The surface that this antibody Fv covered on bacterial steroid delta-isomerase was a hydrophobic recess, rimmed by loops carrying charged side chains and by the enzyme's C-terminal tail. All effects on binding described here were estimated from modeled structures, and none was tested experimentally.

Target sequence: MPTHDQMVAAVHGYVNAFANNDPAAVAALFAPDATVEDPIGSPQHKGHDAILAFYTESMKTGAKLTLEGPIRTAGDYAAFAFSVSLAFKDTARIDVIDTFRFNEDGKVVEMRAYFGPNNMQGM

Starting Fv: VH: QVQLVQSGAEVKKPGASVKVSCKGSGYIDIDLLEHWVRQAPGQRLEWIGEIFPALGVTRYNQKFKGRVTLTVDISASTAYMELSSLRSEDTAVYYCARNDEETNVASIWGQGTLVTVSS VL: DVVMTQSPLSLPVTPGEPASISCRSSQSLLLIKGYSMLNWYLQKPGQSPQLLIYGASLRASGVPDRFSGSGSGTDFTLKISRVEAEDVGVYYCMQNWDEQSTFGQGTKVEIK

Here is the predicted structure of the unmutated complex.
Amino acid sequence: MPTHDQMVAAVHGYVNAFANNDPAAVAALFAPDATVEDPIGSPQHKGHDAILAFYTESMKTGAKLTLEGPIRTAGDYAAFAFSVSLAFKDTARIDVIDTFRFNEDGKVVEMRAYFGPNNMQGM
Amino acid sequence: QVQLVQSGAEVKKPGASVKVSCKGSGYIDIDLLEHWVRQAPGQRLEWIGEIFPALGVTRYNQKFKGRVTLTVDISASTAYMELSSLRSEDTAVYYCARNDEETNVASIWGQGTLVTVSS
Amino acid sequence: DVVMTQSPLSLPVTPGEPASISCRSSQSLLLIKGYSMLNWYLQKPGQSPQLLIYGASLRASGVPDRFSGSGSGTDFTLKISRVEAEDVGVYYCMQNWDEQSTFGQGTKVEIK
């Protein structure tokens, strides 16, 4: 059973992995059969190798995440808002909401990112 | 819908400068980029540069290094591109463009300004 | 610089038939959140460019649904399911991933 504290720690782990440019730390948050849909409506990345490859490529932009408000949890879900800055384009800001669904071992089994072009500035 | 209206055609000699204006029918959103793009006869579109009014940040295509200056007069809803030390290969149609909030890419374009550089 | 390569450069079409244009980037245009910074423009004869597709697959407001974009990373495709006479012009892909935006060579679509 995921606890509130486990879910909050996973969210902070996700944010800190971007701060440290550490895609392996992101991938370690996920269960072996997990999915990432980022943004919503795009093709999913399934399984450890695909998720690691996705975040390895994504972090080449020098992205950093700043949490915006409290992390919400309910049942086995966490939802959190954050903004993204990009090292290669310092005028850019992307406002995102992520959701994580957890398994009983506290690993993320489903990640979905909610943003579109109207959430992007300075691009 | 916002419209961008550019200044009229220019004929210049090599070594001169040109300043093209781009007036918007609506309010300038300082959080949206303003772009300049040109097209020489029979050639592809070529990005010249952009300005982010909120931060006063400009970015230029390195091809034009030192010859192009982009400015915005927010109160007049007008963007400007000045290109100096003109050469015959600068003969082109020059476009201004603005991001819109929904797409956040260059989606609103001026009618174009022909600049002819000839001896 | 990010080089954008279009294929074909000339595309004669019969009205009512499908058309397909390829665009390849010299490097990935993938944003860290799975969003590709690849846009498609149409420049009709004597007109300014107009935005068709942004984010590789999103249609701009007012663009007919016969236009669709696909692809991710480095390889992108614009499709017109049923070409109409008003679709003639030069199609450009453009990347805004890098600080210096770049366009493809253009694909001239014309009625044969």
């Amino acid at each position: 059973m995921p606890t509130h504290d486990q879910m909050v720690a996973a969210v902070h782990g996700y944010v800190n992995a971007f701060a440290n440019n550490d895609p392996a730390a992101v991938a370690a948050l996920f269960a072996p059969d997990a999915t990432v849909e980022d943004p919503i409506g795009s093709p999913q990345h399934k399984g450890h190798d695909a998720i690691l490859a996705f975040y390895t490529e994504s972090m080449k932009t020098g992205a950093k995440l700043t949490l915006e408000g409290p992390i919400r949890t309910a049942g086995d879900y966490a939802a959190f808002a954050f903004s993204v800055s990009l090292a290669f384009k310092d005028t850019a800001r992307i406002d995102v909401i992520d959701t994580f669904r957890f398994n009983e071992d506290g690993k993320v089994v489903e990640m979905r990112a909610y943003f579109g072009p109207n959430n992007m500035q300075g691009m | 819908q916002v419209q961008l209206v550019q200044s009229g055609a220019e004929v210049k000699k090599p070594g001169a400068s040109v300043k093209v204006s781009c007036k918007g029918s609506g309010y300038i959103d300082i959080d949206l980029l303003e772009h300049w793009v040109r097209q020489a006869p029979g050639q592809r579109l070529e990005w010249i540069g952009e300005i982010f009014p909120a931060l006063g940040v400009t970015r230029y295509n390195q091809k034009f290094k030192g010859r192009v200056t982009l400015t915005v007069d927010i109160s007049a809803s007008t963007a400007y591109m000045e290109l100096s030390s003109l050469r015959s290969e600068d003969t082109a149609v020059y476009y201004c463009a603005r991001n819109d909030e929904e797409t956040n890419v260059a989606s609103i374009w001026g009618q174009g300004t022909l600049v002819t550089v000839s001896s | 610089d990010v080089v954008m390569t279009q294929s074909p450069l000339s595309l004669p079409v019969t009205p009512g038939e499908p058309a397909s244009i390829s665009c390849r980037s010299s490097q990935s245009l993938l944003l860290i959140k799975g969003y590709s910074m690849l846009n498609w423009y149409l420049q009709k004869p004597g007109q300014s460019p107009q935005l068709l597709i942004y984010g590789a697959s999103l249609r701009a407001s007012g663009v007919p649904d016969r236009f669709s974009g696909s692809g991710s990373g480095t390889d992108f495709t614009l499709k017109i399911s049923r070409v109409e006479a008003e679709d003639v012009g030069v199609y450009y892909c453009m990347q805004n991933w890098d600080e210096q935006s770049t366009f493809g060579q253009g694909t001239k679509v014309e009625i044969k």

H: and L: mark the binder's heavy and light chains, and unprefixed residues belong to the target. Numbering is sequential along each chain. The parent sequence means the best design at that point.

The first mutation was L:I32->K in CDR-L1, and the predicted outcome was a decline in binding. The isoleucine had rested against A63, whereas the lysine mutant could not be placed reliably. A charge was plausibly unwelcome in these nonpolar surroundings, and the isoleucine stayed.

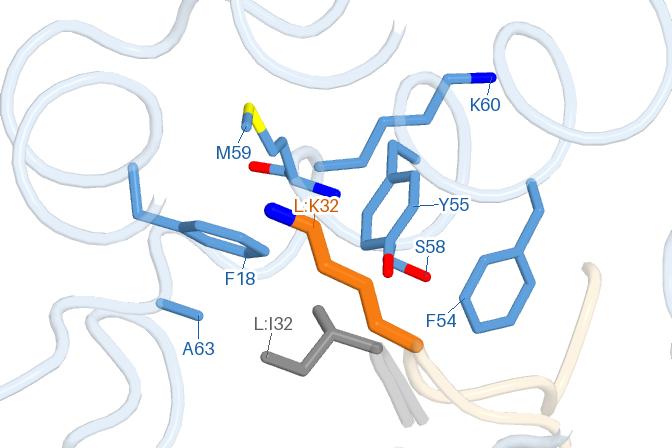
L:I32->K overlaid on the parent's pose near F54, S58 and A63, with the old side chain gray, the new one orange and target residues blue. The close-ups each come from a single predicted structure, whose polar contacts are dashed; only those that persist from model to model count as bonds in the text.

Under H:N104->A in CDR-H3, modeled binding was essentially unaffected. A hydrogen bond to the M120 backbone gave way to nonpolar contact with the same residue, apparently an even trade. The parent sequence was retained.

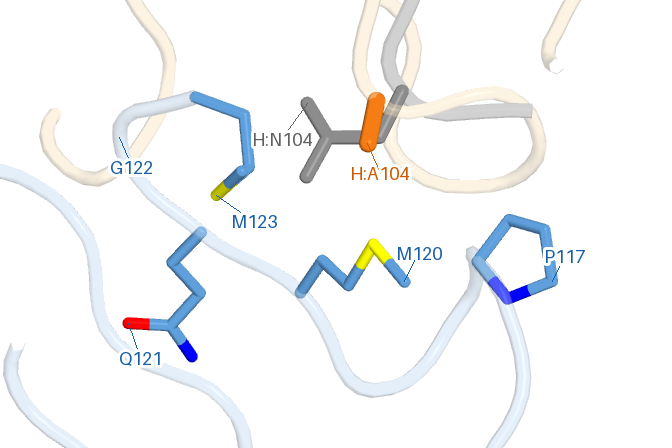
H:N104->A beside P117, M120 and M123.

The mutant combining H:L55->K and L:G34->S was predicted to be beneficial. In CDR-H2, leucine packing against T91 was replaced by a lysine that only grazed D90. In CDR-L1, the glycine's backbone hydrogen bond with D38 gave way to light serine contacts with D38, P39 and S42. Lysine near an aspartate may have helped electrostatically, but the contacts did not explain the gain. Both mutations were carried forward.

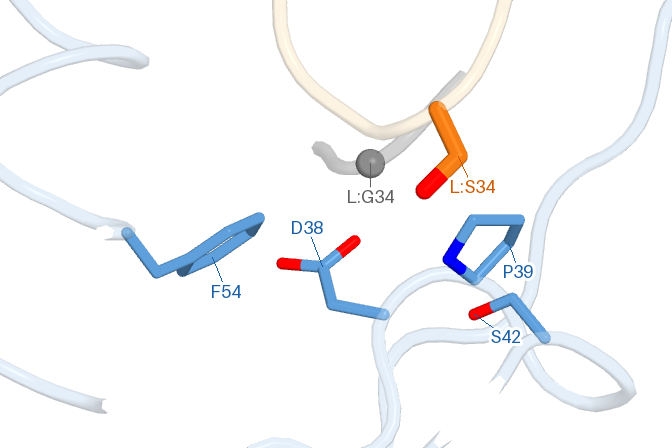
L:G34->S with D38, P39 and S42.

Relative to that new parent sequence, H:N104->A with L:K33->G seemed to favor complex formation in the models. The alanine gave up hydrogen bonds to the P117 and M120 backbones and lay against P117. Removing the lysine cost a salt bridge with D38 and packing against F115, and L:L31 lost contact with F88, but L:S34 gained a backbone-to-backbone hydrogen bond with D38. Glycine may have let the loop settle against the rim. The alanine's earlier neutrality pointed toward the glycine, although that test used a different background. Both were kept.

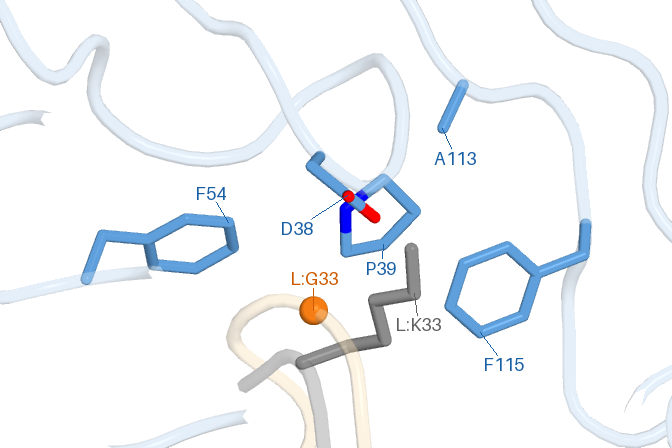
L:K33->G among D38, F54 and F115.

In terms of predicted binding, H:F52->I with L:S34->T was a step backward. The isoleucine in CDR-H2 still reached T91 but lost G122. Threonine preserved the backbone pairing with D38 and touched S42, yet lacked serine's additional hydrogen bonds to H45 and the D38 backbone. H:K55 also lost a hydrogen bond to the D90 backbone. New contacts from L:Y35 and L:N96 apparently did not compensate, and neither mutation was kept.

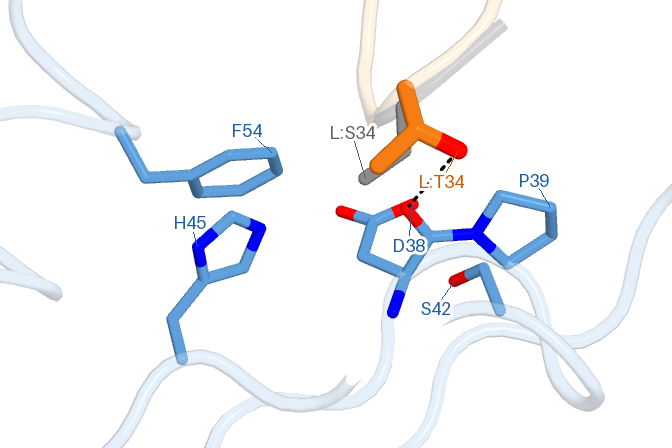
L:S34->T near D38, S42 and H45.

Next came H:T103->M with L:I32->Q, and computed binding declined. H:103 only brushed P117 with either side chain. L:I32, by now nestled against V84, I94 and F115, exchanged that packing for a glutamine hydrogen bond to S58. Lost hydrophobic burial was the likelier cause, consistent with the lysine result at this position.

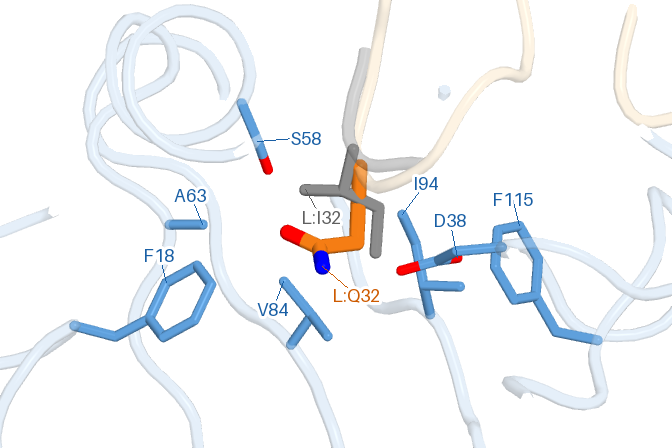
L:I32->Q with S58, V84, I94 and F115.

With H:A104->L, binding was predicted to be worse. Leucine extended the contact from P117 to M120 and M123, and L:Y35 picked up F115. However, H:R59 lost its hydrogen bond to T91 and L:L58 came away from P117. The extra bulk may have shifted the Fv, so that better local packing came at a cost elsewhere.

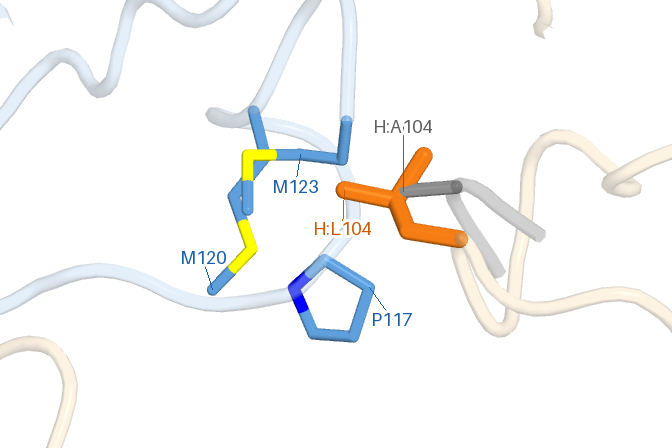
H:A104->L beside P117, M120 and M123.

The computed verdict on H:D29->F with H:E34->M was that they made little difference. Neither CDR-H1 position made persistent contact with the target before or after, and the parent sequence stood.

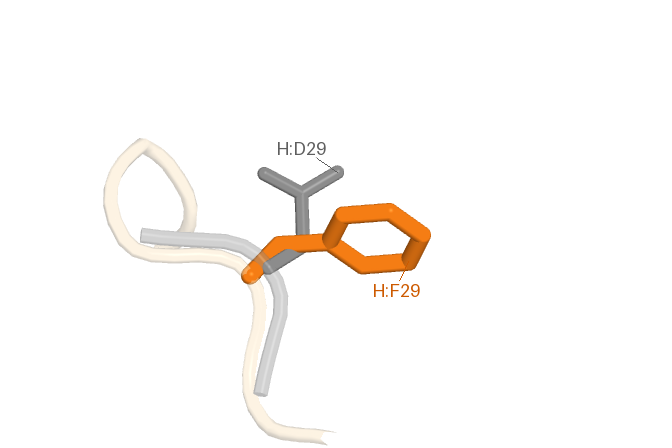
H:D29->F, with no target residue close enough to draw.

H:F52->Y with H:E101->S seemed to leave modeled complex formation about where it was. Tyrosine held on to T91 but not G122, while H:101 stayed at the fringe of P117 and N118. H:K55 lost its hydrogen bond to D90 without an evident net penalty. The pair was not adopted.

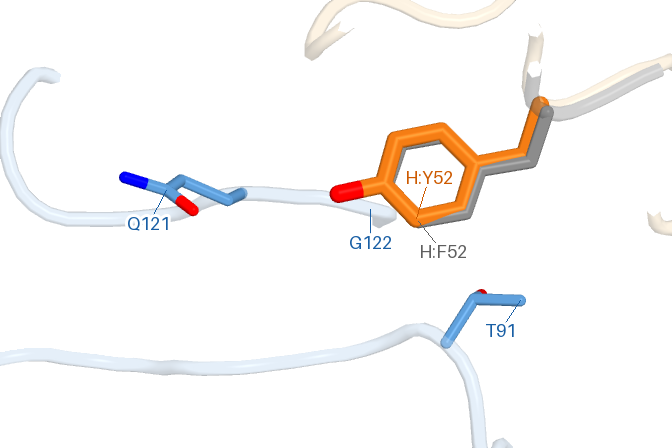
H:F52->Y near T91, Q121 and G122.

For predicted binding, L:W97->L in CDR-L3 was an improvement over the parent sequence. Both side chains lay against F88, so the visible differences were elsewhere. L:N96 gained a hydrogen bond to the M123 backbone, the L:D98 backbone gained one to K89, and H:A104 reached M120. The smaller residue probably let its neighbors approach while preserving the hydrophobic contact. This mutant became the parent sequence.

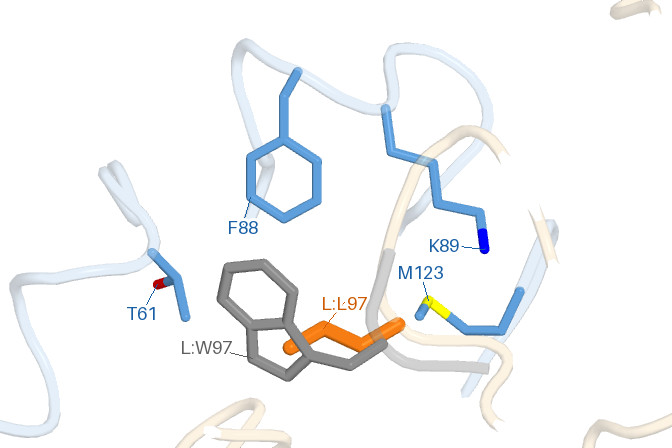
L:W97->L with F88, K89 and M123.

Two starting residues were then restored by H:A104->N and L:G33->K, and predicted binding fell sharply. Asparagine recovered its hydrogen bonds to the P117 and M120 backbones. Lysine, however, lay against F54 without regaining the D38 salt bridge, and L:S28 lost a hydrogen bond to E57. Burying a charge without a partner is costly and could explain the drop, though the mutations were not separated here.

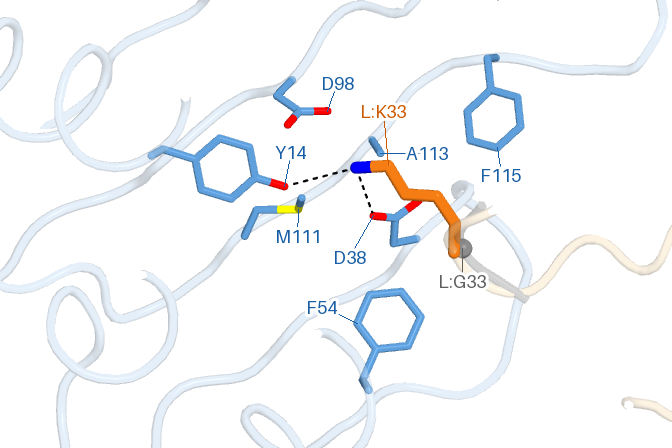
L:G33->K among Y14, D38, F54 and F115.

Under L:G33->S with L:S34->R, modeled binding was far worse. The new serine contacted D38 and F54 and hydrogen bonded to the D38 backbone. The arginine lay along P39 and S42, with the hydrogen bonds from L:34 to D38 gone. Contacts between H:A104 and P117 and between L:S28 and E57 also disappeared, suggesting that this turn could not hold the larger pair without moving.

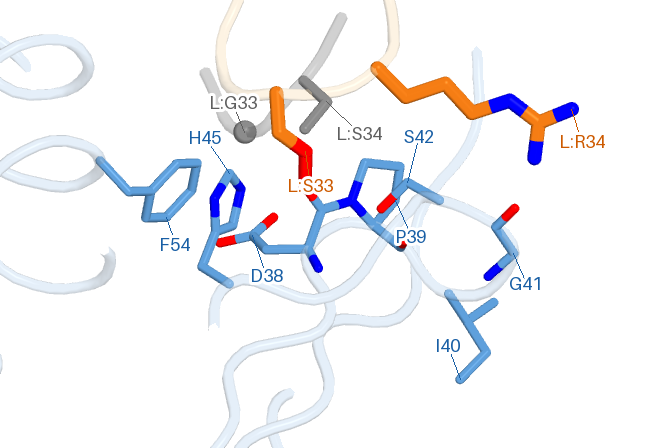
L:G33->S and L:S34->R near D38, P39, S42 and F54.

The mutant carrying H:D31->N and H:E101->L was computed to bind about as well as its parent. Asparagine met Q121 just as aspartate had, and leucine only skimmed P117 and N118, like the glutamate before it. Neither negative charge appeared important, and the parent sequence was retained.

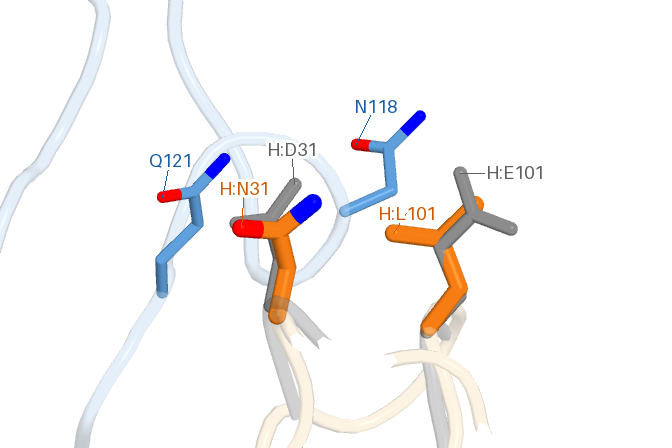
H:D31->N and H:E101->L with N118 and Q121.

On its own, H:F52->Y seemed to leave predicted complex formation unchanged. The ring again kept T91 and lost G122, so the G122 contact alone seemed unlikely to account for the decline of the earlier mutant containing isoleucine here. Phenylalanine stayed.

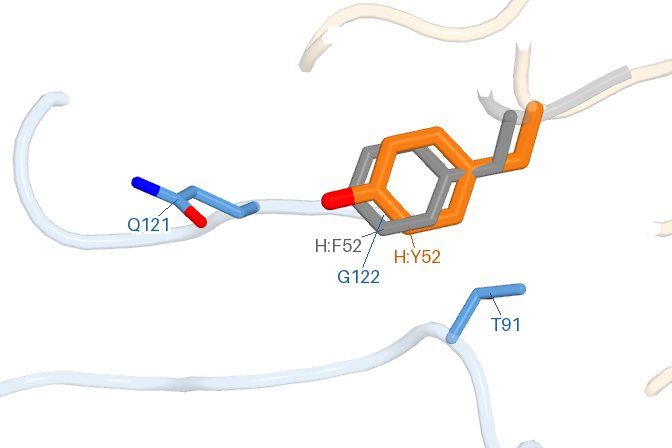
H:F52->Y beside T91, Q121 and G122.

The best design overall carried H:L55->K, H:N104->A, L:K33->G, L:G34->S and L:W97->L. It was predicted to bind far better than the starting Fv, with moderate confidence in the modeled interface.

Final Fv: VH: QVQLVQSGAEVKKPGASVKVSCKGSGYIDIDLLEHWVRQAPGQRLEWIGEIFPAKGVTRYNQKFKGRVTLTVDISASTAYMELSSLRSEDTAVYYCARNDEETAVASIWGQGTLVTVSS VL: DVVMTQSPLSLPVTPGEPASISCRSSQSLLLIGSYSMLNWYLQKPGQSPQLLIYGASLRASGVPDRFSGSGSGTDFTLKISRVEAEDVGVYYCMQNLDEQSTFGQGTKVEIK

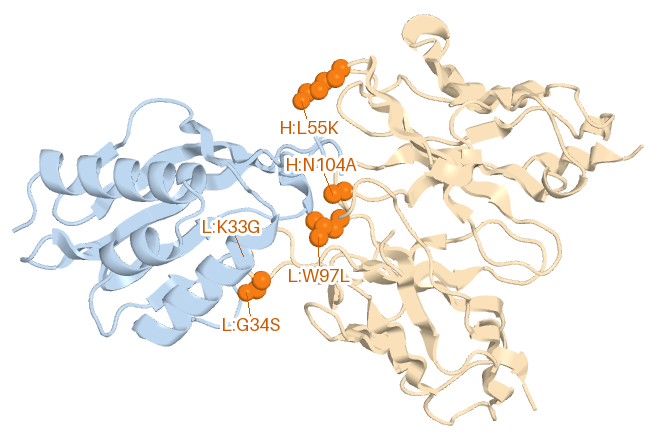
The whole final complex, with the target pale blue, the binder pale orange and side chains that differ from the start as orange spheres.

Taken together, the predictions favored a hydrophobic CDR-L1, with L:L31 against L86, I94 and the tail methionines, L:I32 against V84, I94 and F115, and L:Y35 across F115, P117 and M120. Of these only L:I32 was varied, and both mutants with a polar or charged residue there fared worse. Next to it, the models preferred a compact glycine and serine at L:33 and L:34, hydrogen bonded to the D38 backbone.

Around the rim, they favored modest nonpolar side chains, with leucine over tryptophan at L:97 against F88 and alanine over leucine at H:104 against P117 and M120. CDR-H2 held D90 and T91 through H:K55, H:R59 and an aromatic ring at H:52, either phenylalanine or tyrosine. Peripheral changes at H:29, H:31, H:34 and H:101 offered no predicted gain. The things to avoid, by these predictions, were polarity at L:32, long charged residues at L:33 and L:34, and bulk that added local contacts while loosening the rest of the interface.